# Mutating a minibinder against Ribonuclease 3

A phenylalanine on a helix of Ribonuclease 3 marks the site considered here, with leucines, a tyrosine and a loop of accessible backbone around it. The target, an enzyme that cleaves double-stranded RNA, comes from the Bacteroidota/Chlorobiota group. All structures and binding effects described here were computed, not measured.

Target sequence: MLEDLIHAKVSNPQIFVEAFTHRSAIDHDKFKESNERLEFLGDALLGFIIGEALFTAFPEEDEGFLTKIRSNFVNKSALYDCARRINLLQFIFVGAELNTGIPNGFKTILADGVEALLGAIYIDCGMEKTKQFIRQFIIEPNLKLGMHLIDANFKSQVLEYTQAARIESPKYIVAGESGPEHDREFTVQLKIGGKIWGEGKGKSKKSAEQEAAKHALQAIPEENQKYLHKLDLN

Starting minibinder, 75 residues: NNDSDGGDGENEREDRLLQRTYKDAVDLWKQAKARGLVVDWPDLQREFAAIIQSGETDPARIRALLAEAVARLAR

Predicted complex (target, then binder):
């Protein structure tokens, strides 16, 4: 199970037991190492590996863009989603003696557990297996969710896609308008070749057009896949 | 708006379910101990993890499954 998950042979099973042991599970009379030191290491690894990948993939974007995208890939919610994706709950060991439930919630325990697992993979299996795990369970899923599309000019990206694919230029059609005059909401459809490729809502026609373009980009498999080679952690 | 808030809302609901399930598992484990039964906590924790990953979301059904697991695990 674990070796299949990490695509590597485990040399030292004990370091993975440590990675899966929340501090609440430490027996006062029989100490086991908790996962906190491995979490510290994993946090540093994750930040570096994702940072390097983004730096390489987006050479024309500024530091603010890179920092924002990195945060989307490594924030607590993203790591919790990773933990669910790998079924980490089956591995994590939490003690029964917490006074008021789990401090900071299971979301935090599982997110920290992903980082601890990364630390263990690095120590036992090396940098390349750590990068492979991050690519498969953090980078690829977040690209499918469009986490790399923040602050992009989505209309420009749709235009570039249609030009590269040699298909008709995008057209933005106001499909609806609702609400009182002081609080109007526009619905815009993005059409390419008479087909609806996206729909968005906004307080202005311009913002609704950007939302429609974003929606269309998220639905195009080729656009979600084009960054996989750029974020490839060779 | 975009589904990033929906994703966070779904995660918060799942976290609340996990916390509720953990509390129920601890409660049932302590009740078994008070009745003189021996239930291995790691085994019960694996059972509640399996229940959550099966997709069950009804708290009453989850507690019933946990009680059933305690009965199977009790010495």
């Amino acid at each position: 199970m674990l070796e299949d998950l990490i695509h590597a042979k485990v040399s030292n099973p004990q370091i993975f037991v440590e990675a899966f042991t929340h501090r609440s599970a430490i027996d006062h009379d029989k100490f086991k190492e908790s996962n906190e030191r491995l979490e510290f290491l994993g946090d540093a690894l994750l930040g570096f590996i994702i940072g390097e990948a983004l730096f390489t993939a987006f050479p024309e974007e500024d530091e603010g863009f890179l920092t924002k995208i990195r945060s989307n890939f490594v924030n607590k919610s993203a790591l919790y989603d990773c933990a669910r994706r790998i079924n980490l709950l089956q591995f994590i060991f939490v003690g029964a003696e917490l006074n008021t439930g789990i401090p900071n919630g299971f979301k935090t325990i599982l997110a920290d557990g992903v980082e601890a697992l990364l630390g263990a993979i690095y120590i036992d299996c090396g940098m390349e297996k750590t990068k492979q795990f991050i690519r498969q369970f953090i980078i690829e899923p977040n690209l499918k969710l469009g986490m790399h599309l923040i602050d992009a000019n989505f209309k420009s990206q749709v235009l570039e896609y249609t030009q590269a694919a040699r298909i008709e230029s995008p057209k933005y059609i106001v499909a609806g308008e609702s609400g009182p005059e002081h609080d109007r909401e526009f619905t815009v459809q993005l059409k390419i070749g008479g087909k609806i490729w996206g729909e968005g809502k906004g307080k202005s026609k311009k913002s609704a057009e950007q939302e429609a373009a974003k929606h269309a980009l998220q639905a195009i498999p080729e656009e979600n896949q084009k960054y996989l080679h750029k974020l490839d952690l060779n | 708006n975009n589904d990033s808030d929906g994703g966070d809302g779904e995660n918060e609901r799942e976290d609340r379910l996990l916390q509720r399930t953990y509390k129920d598992a601890v409660d049932l484990w302590k009740q078994a101990k008070a009745r003189g039964l021996v239930v291995d906590w790691p085994d019960l924790q694996r059972e509640f993890a399996a229940i959550i990953q099966s997709g069950e979301t009804d708290p009453a059904r989850i507690r019933a499954l946990l009680a059933e697991a305690v009965a199977r695990l009790a010495r």

In the starting model, binder residues L18 and Y22 on helix 1 and F48 on helix 2 gathered around that phenylalanine, F106. The binder's W41 and Q45 hydrogen-bonded to the target's loop backbone. Each design was made from, and compared with, the best so far, called the incumbent.

## Q19E and Y22W

Mutations Q19E and Y22W, both in helix 1, gave a poorer predicted binder. Y22 had hydrogen-bonded to the backbone of target G95; tryptophan kept the packing on V94 and F106 but lost that bond and contact with L98 and I102. Residue 19 moved from target G105 to T100, the binder shifted, and its D15 lost hydrogen bonds to the target backbone. The missing tyrosine hydroxyl may have mattered, though neither mutation was tested alone.

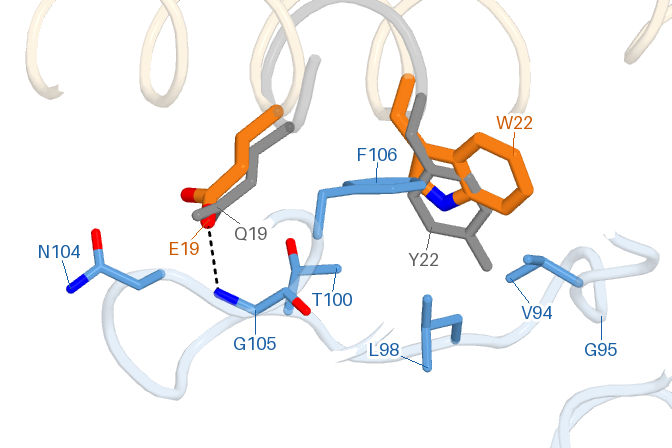
Q19E and Y22W near target G95, T100 and F106, with old side chains gray, new ones orange and target residues blue. In every panel, a dashed line is a polar contact in that particular model; the text goes by what most predictions agree on, which may be fewer bonds.

## W41Y and Q45K

With W41Y and Q45K in helix 2, the design was predicted to bind far more weakly. W41 had bonded to the backbone of target V94 and rested on G95 and A96, while Q45 had bonded to the backbone of I92 and V94. The variant could not be placed reliably, so a disrupted fit to this loop is only an inference.

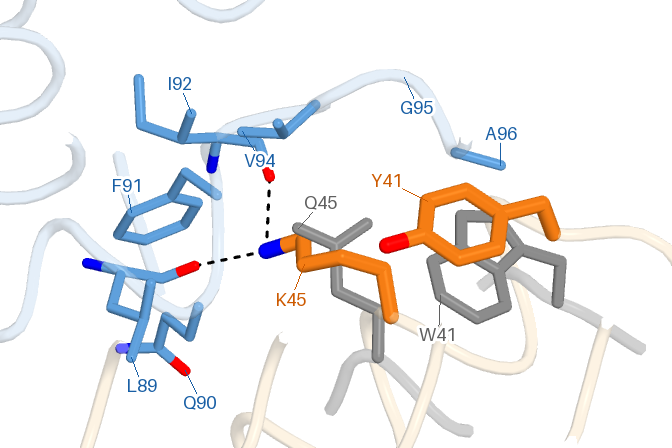
W41Y and Q45K beside target I92, V94, G95 and A96.

## L18K and F48V

Combining L18K with F48V produced a much poorer predicted binder. L18 had lain against target Y80 and F106, and F48 against L89 and F106. No dependable arrangement of the new complex emerged. Adding a charge to this hydrophobic patch while shrinking a side chain that covered it was plausibly costly.

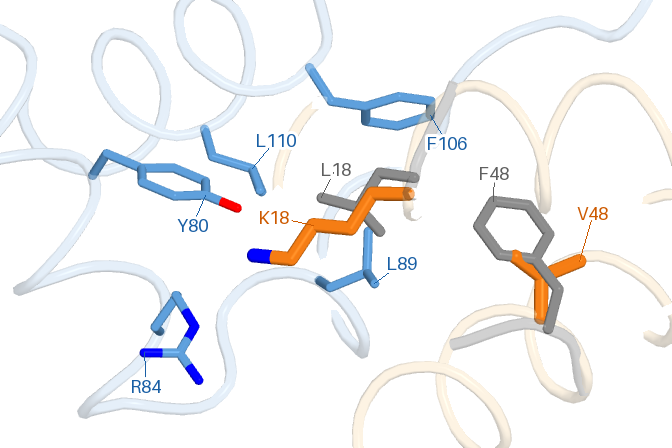
L18K and F48V, overlaid on the earlier pose, with target Y80, L89 and F106.

## E14H

E14H made a better predicted binder, which became the incumbent. On helix 1, glutamate had formed a salt bridge with target R84. Histidine gave that up, stayed against Y80 and R84, and added a hydrogen bond to Y80. As the binder repositioned, its N11 bonded to target R84 and its D15 backbone to Y80, so the benefit may have been spread along the helix.

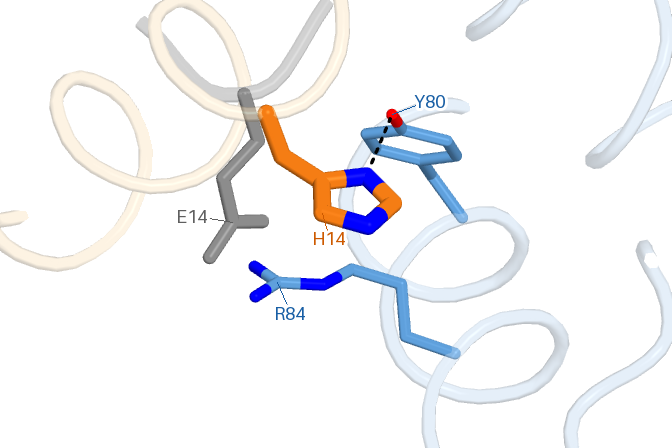
E14H next to target Y80 and R84.

## L18Y and Q19I

The design carrying L18Y and Q19I was predicted to bind more weakly than the incumbent. Leucine had touched target F106, whereas tyrosine also reached Y80, L89 and L110. However, isoleucine could not keep glutamine's hydrogen bond to the backbone of target I102, and binder H14 lost its hold on Y80, bonding to R84 instead. The larger ring may have displaced its neighbor.

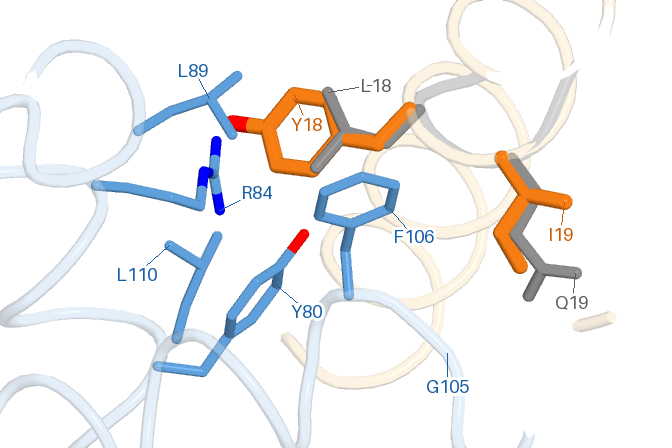
L18Y and Q19I near target Y80, L89 and F106, with the old binder overlaid on the new pose.

## D40E

D40E left predicted binding essentially unchanged. Neither acid made a lasting contact with the target from this binder loop, and the incumbent stayed.

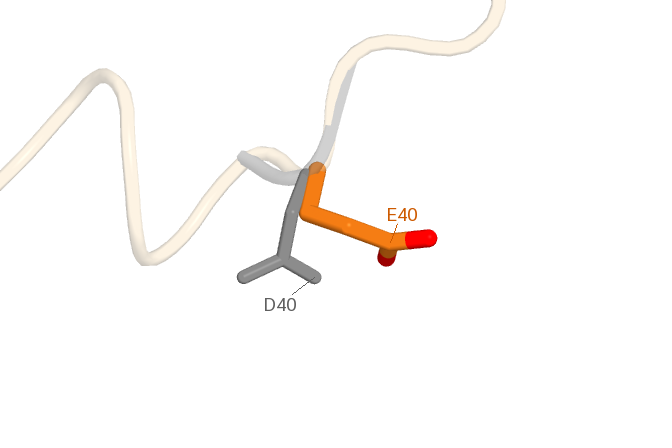
D40E, with the old binder overlaid on the new pose and no target residue near enough to show.

## F48M

F48M yielded neither a better nor a poorer predicted binder and was set aside. In the incumbent, F48 only grazed target L89, and methionine, also hydrophobic, did the same.

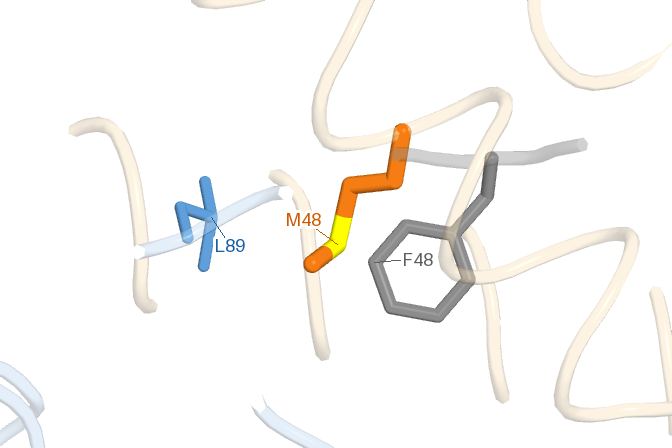
F48M beside target L89.

## F48W

With F48W, the design was predicted to bind more tightly and replaced the incumbent. The binder shifted, and where phenylalanine had merely brushed target L89, tryptophan settled against both L89 and F106. Binder A49 also regained contact with target Q90. The larger indole probably filled space that phenylalanine and methionine left open.

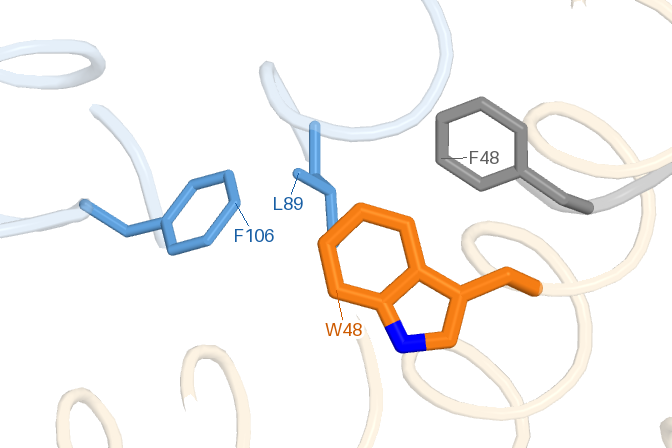
F48W with target L89 and F106.

## D5Q and Q45I

Together, D5Q and Q45I made no appreciable difference to predicted binding and were not kept. Loop residue 5 had no stable target contact in either form. Isoleucine at 45 still leaned on target V94 but gave up the hydrogen bonds to the I92 and V94 backbone, suggesting that these were dispensable.

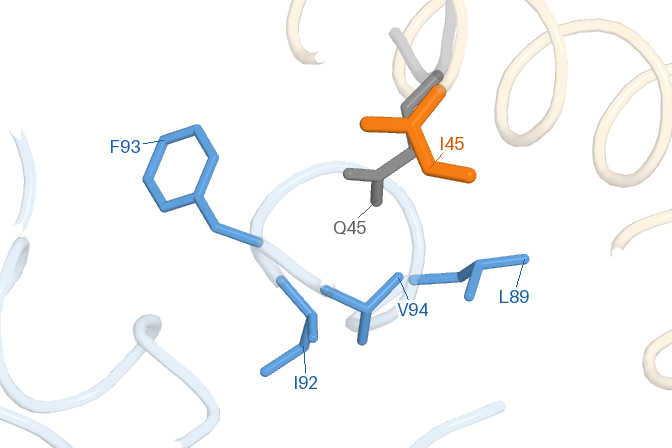
Q45I near target I92, F93 and V94.

## W48Y

W48Y resulted in a far poorer predicted binder. Tyrosine retained contact with target L89 but not F106, the pose changed, and binder W41 came away from target G95. A smaller ring bearing a polar hydroxyl may suit this hydrophobic patch badly.

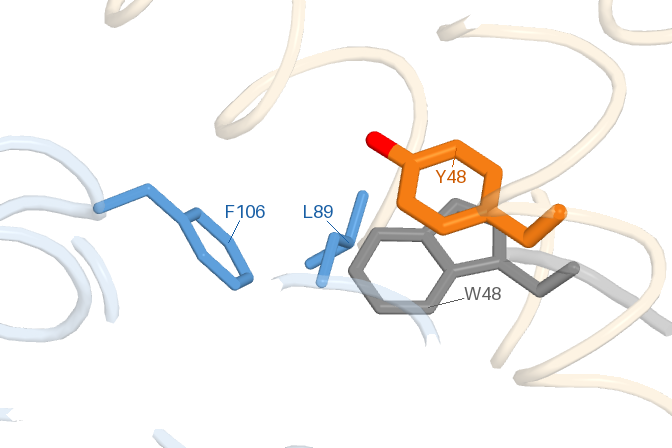
W48Y with target L89 and F106.

## P42F and Q53L

The helix 2 pair P42F and Q53L gave a better predicted binder, and both were carried forward. Proline had made no persistent contact, but phenylalanine lay against target A25, H28, K30, F31 and F93. Leucine at 53 kept contact with target N87 and added Q90. In the shifted pose, binder R46 also bonded to the backbone of target I92. Broader packing probably helped, but the credit cannot be divided between the mutations.

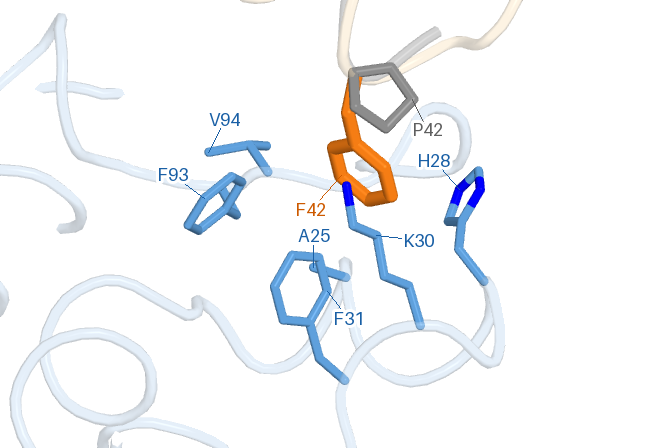
P42F among target A25, H28, K30, F31 and F93.

## Q19T

The Q19T design was predicted to bind about as tightly as the incumbent, which remained. Residue 19 exchanged contact with target F106 for T100, suggesting that glutamine's packing contributed little.

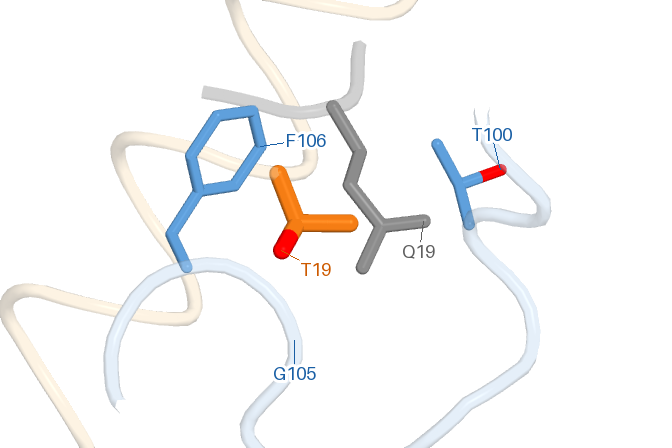
Q19T near target T100, G105 and F106.

## N11H and H14F

Predicted binding held level with N11H and H14F, so neither was adopted. Histidine at 11 kept a hydrogen bond to target D81 and switched another from R84 to K107. Phenylalanine at 14 stayed on target R84 but left Y80, while binder D15 gained bonds to the backbone of target N104 and G105. Gains and losses may have cancelled.

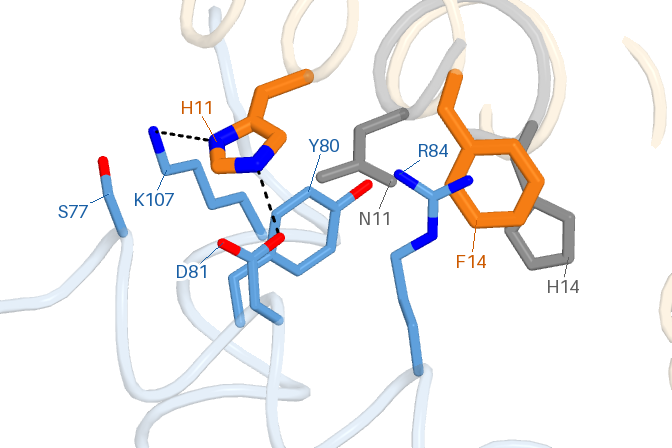
N11H and H14F with target Y80, D81, R84 and K107.

## Y22T and Q45L

Y22T with Q45L made a poorer predicted binder. Tyrosine had bonded to the backbone of target G95, A96 and L98, whereas the short threonine touched only F106. Leucine at 45 preserved packing on target F93 and V94 without glutamine's backbone bonds. Since Q45I had shed those bonds with no evident penalty, Y22T is the likelier cause, though it was not isolated.

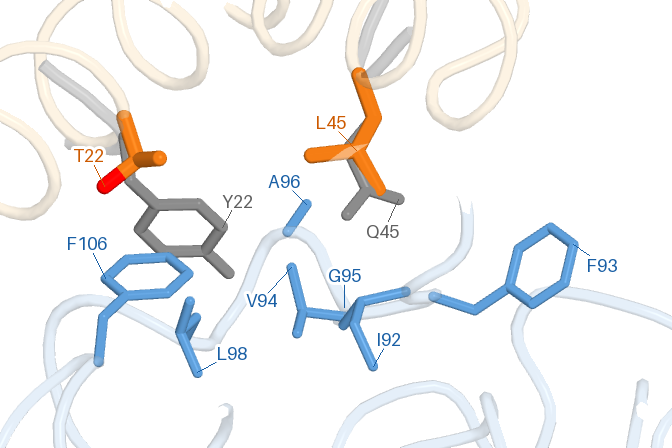
Y22T and Q45L along target I92, V94, G95, A96, L98 and F106.

## N11Q

N11Q gave a comparable predicted binder, and the incumbent stood. The longer amide kept target Y80 and D81 as partners and traded a hydrogen bond to R84 for bonds to S77 and K107. This polar patch apparently accepts several arrangements.

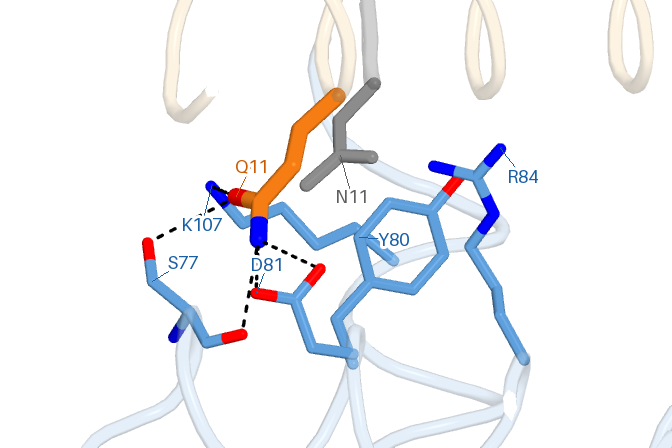
N11Q beside target S77, D81, R84 and K107.

## E10R and F42H

After E10R and F42H, the design was predicted to bind neither more tightly nor more weakly, and it was not retained. Arginine at 10 replaced a salt bridge to target R84 with a close pairing of positive charges. Histidine at 42 kept only target F31 from phenylalanine's patch. Binder Y22 and R46 gained packing on target V94 and F93, respectively, but the contacts do not readily explain such tolerance.

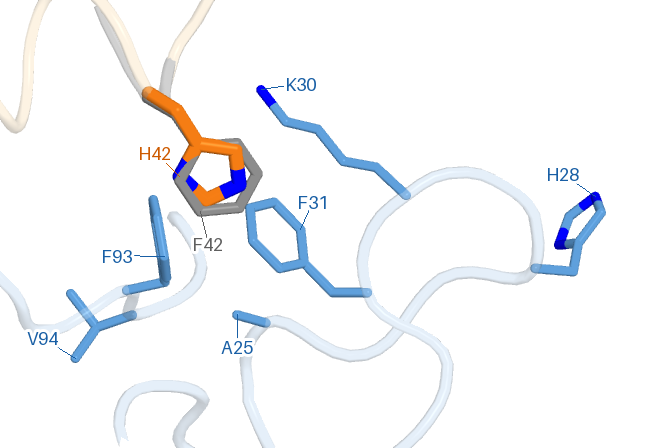
F42H near target A25, H28, K30, F31 and F93.

## The resulting design

The best design overall carried E14H, P42F, F48W and Q53L. It was predicted to bind far more tightly than the start, with a confidently modelled interface.

Final sequence: NNDSDGGDGENERHDRLLQRTYKDAVDLWKQAKARGLVVDWFDLQREWAAIILSGETDPARIRALLAEAVARLAR

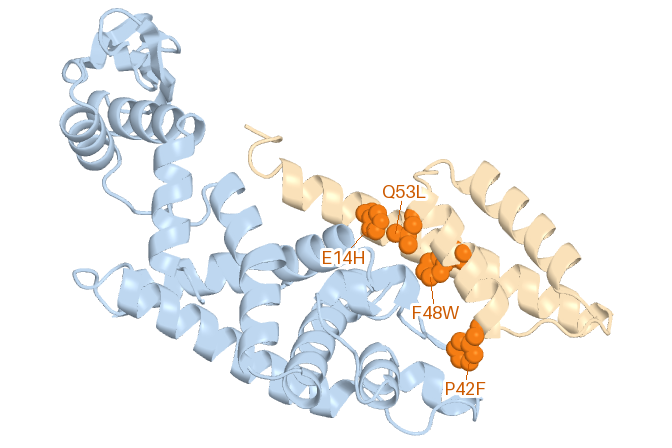
The final complex, with the target pale blue, the binder pale orange and side chains that differ from the start as orange spheres.

## What this target wants from a binder

The predictions favor hydrophobic cover over target L89 and F106, with tryptophan the best residue tried at binder position 48 and leucine retained at 18. Along the target loop from V94 to L98, they favor keeping binder Y22 and W41, aromatics that both pack and hydrogen-bond to backbone, although each was changed only alongside another mutation.

Near target Y80 and R84, histidine is preferred to glutamate at binder position 14. Binder F42 and L53 are favored as a pair, though the full reach of F42 may be unnecessary. Position 11 accepted other hydrogen-bonding side chains, 19 accepted threonine and 45 accepted isoleucine.

The predictions argue against tyrosine at binder position 48, and against the combinations that replaced Y22, enlarged L18, or brought lysine to the hydrophobic patch or the neighboring loop.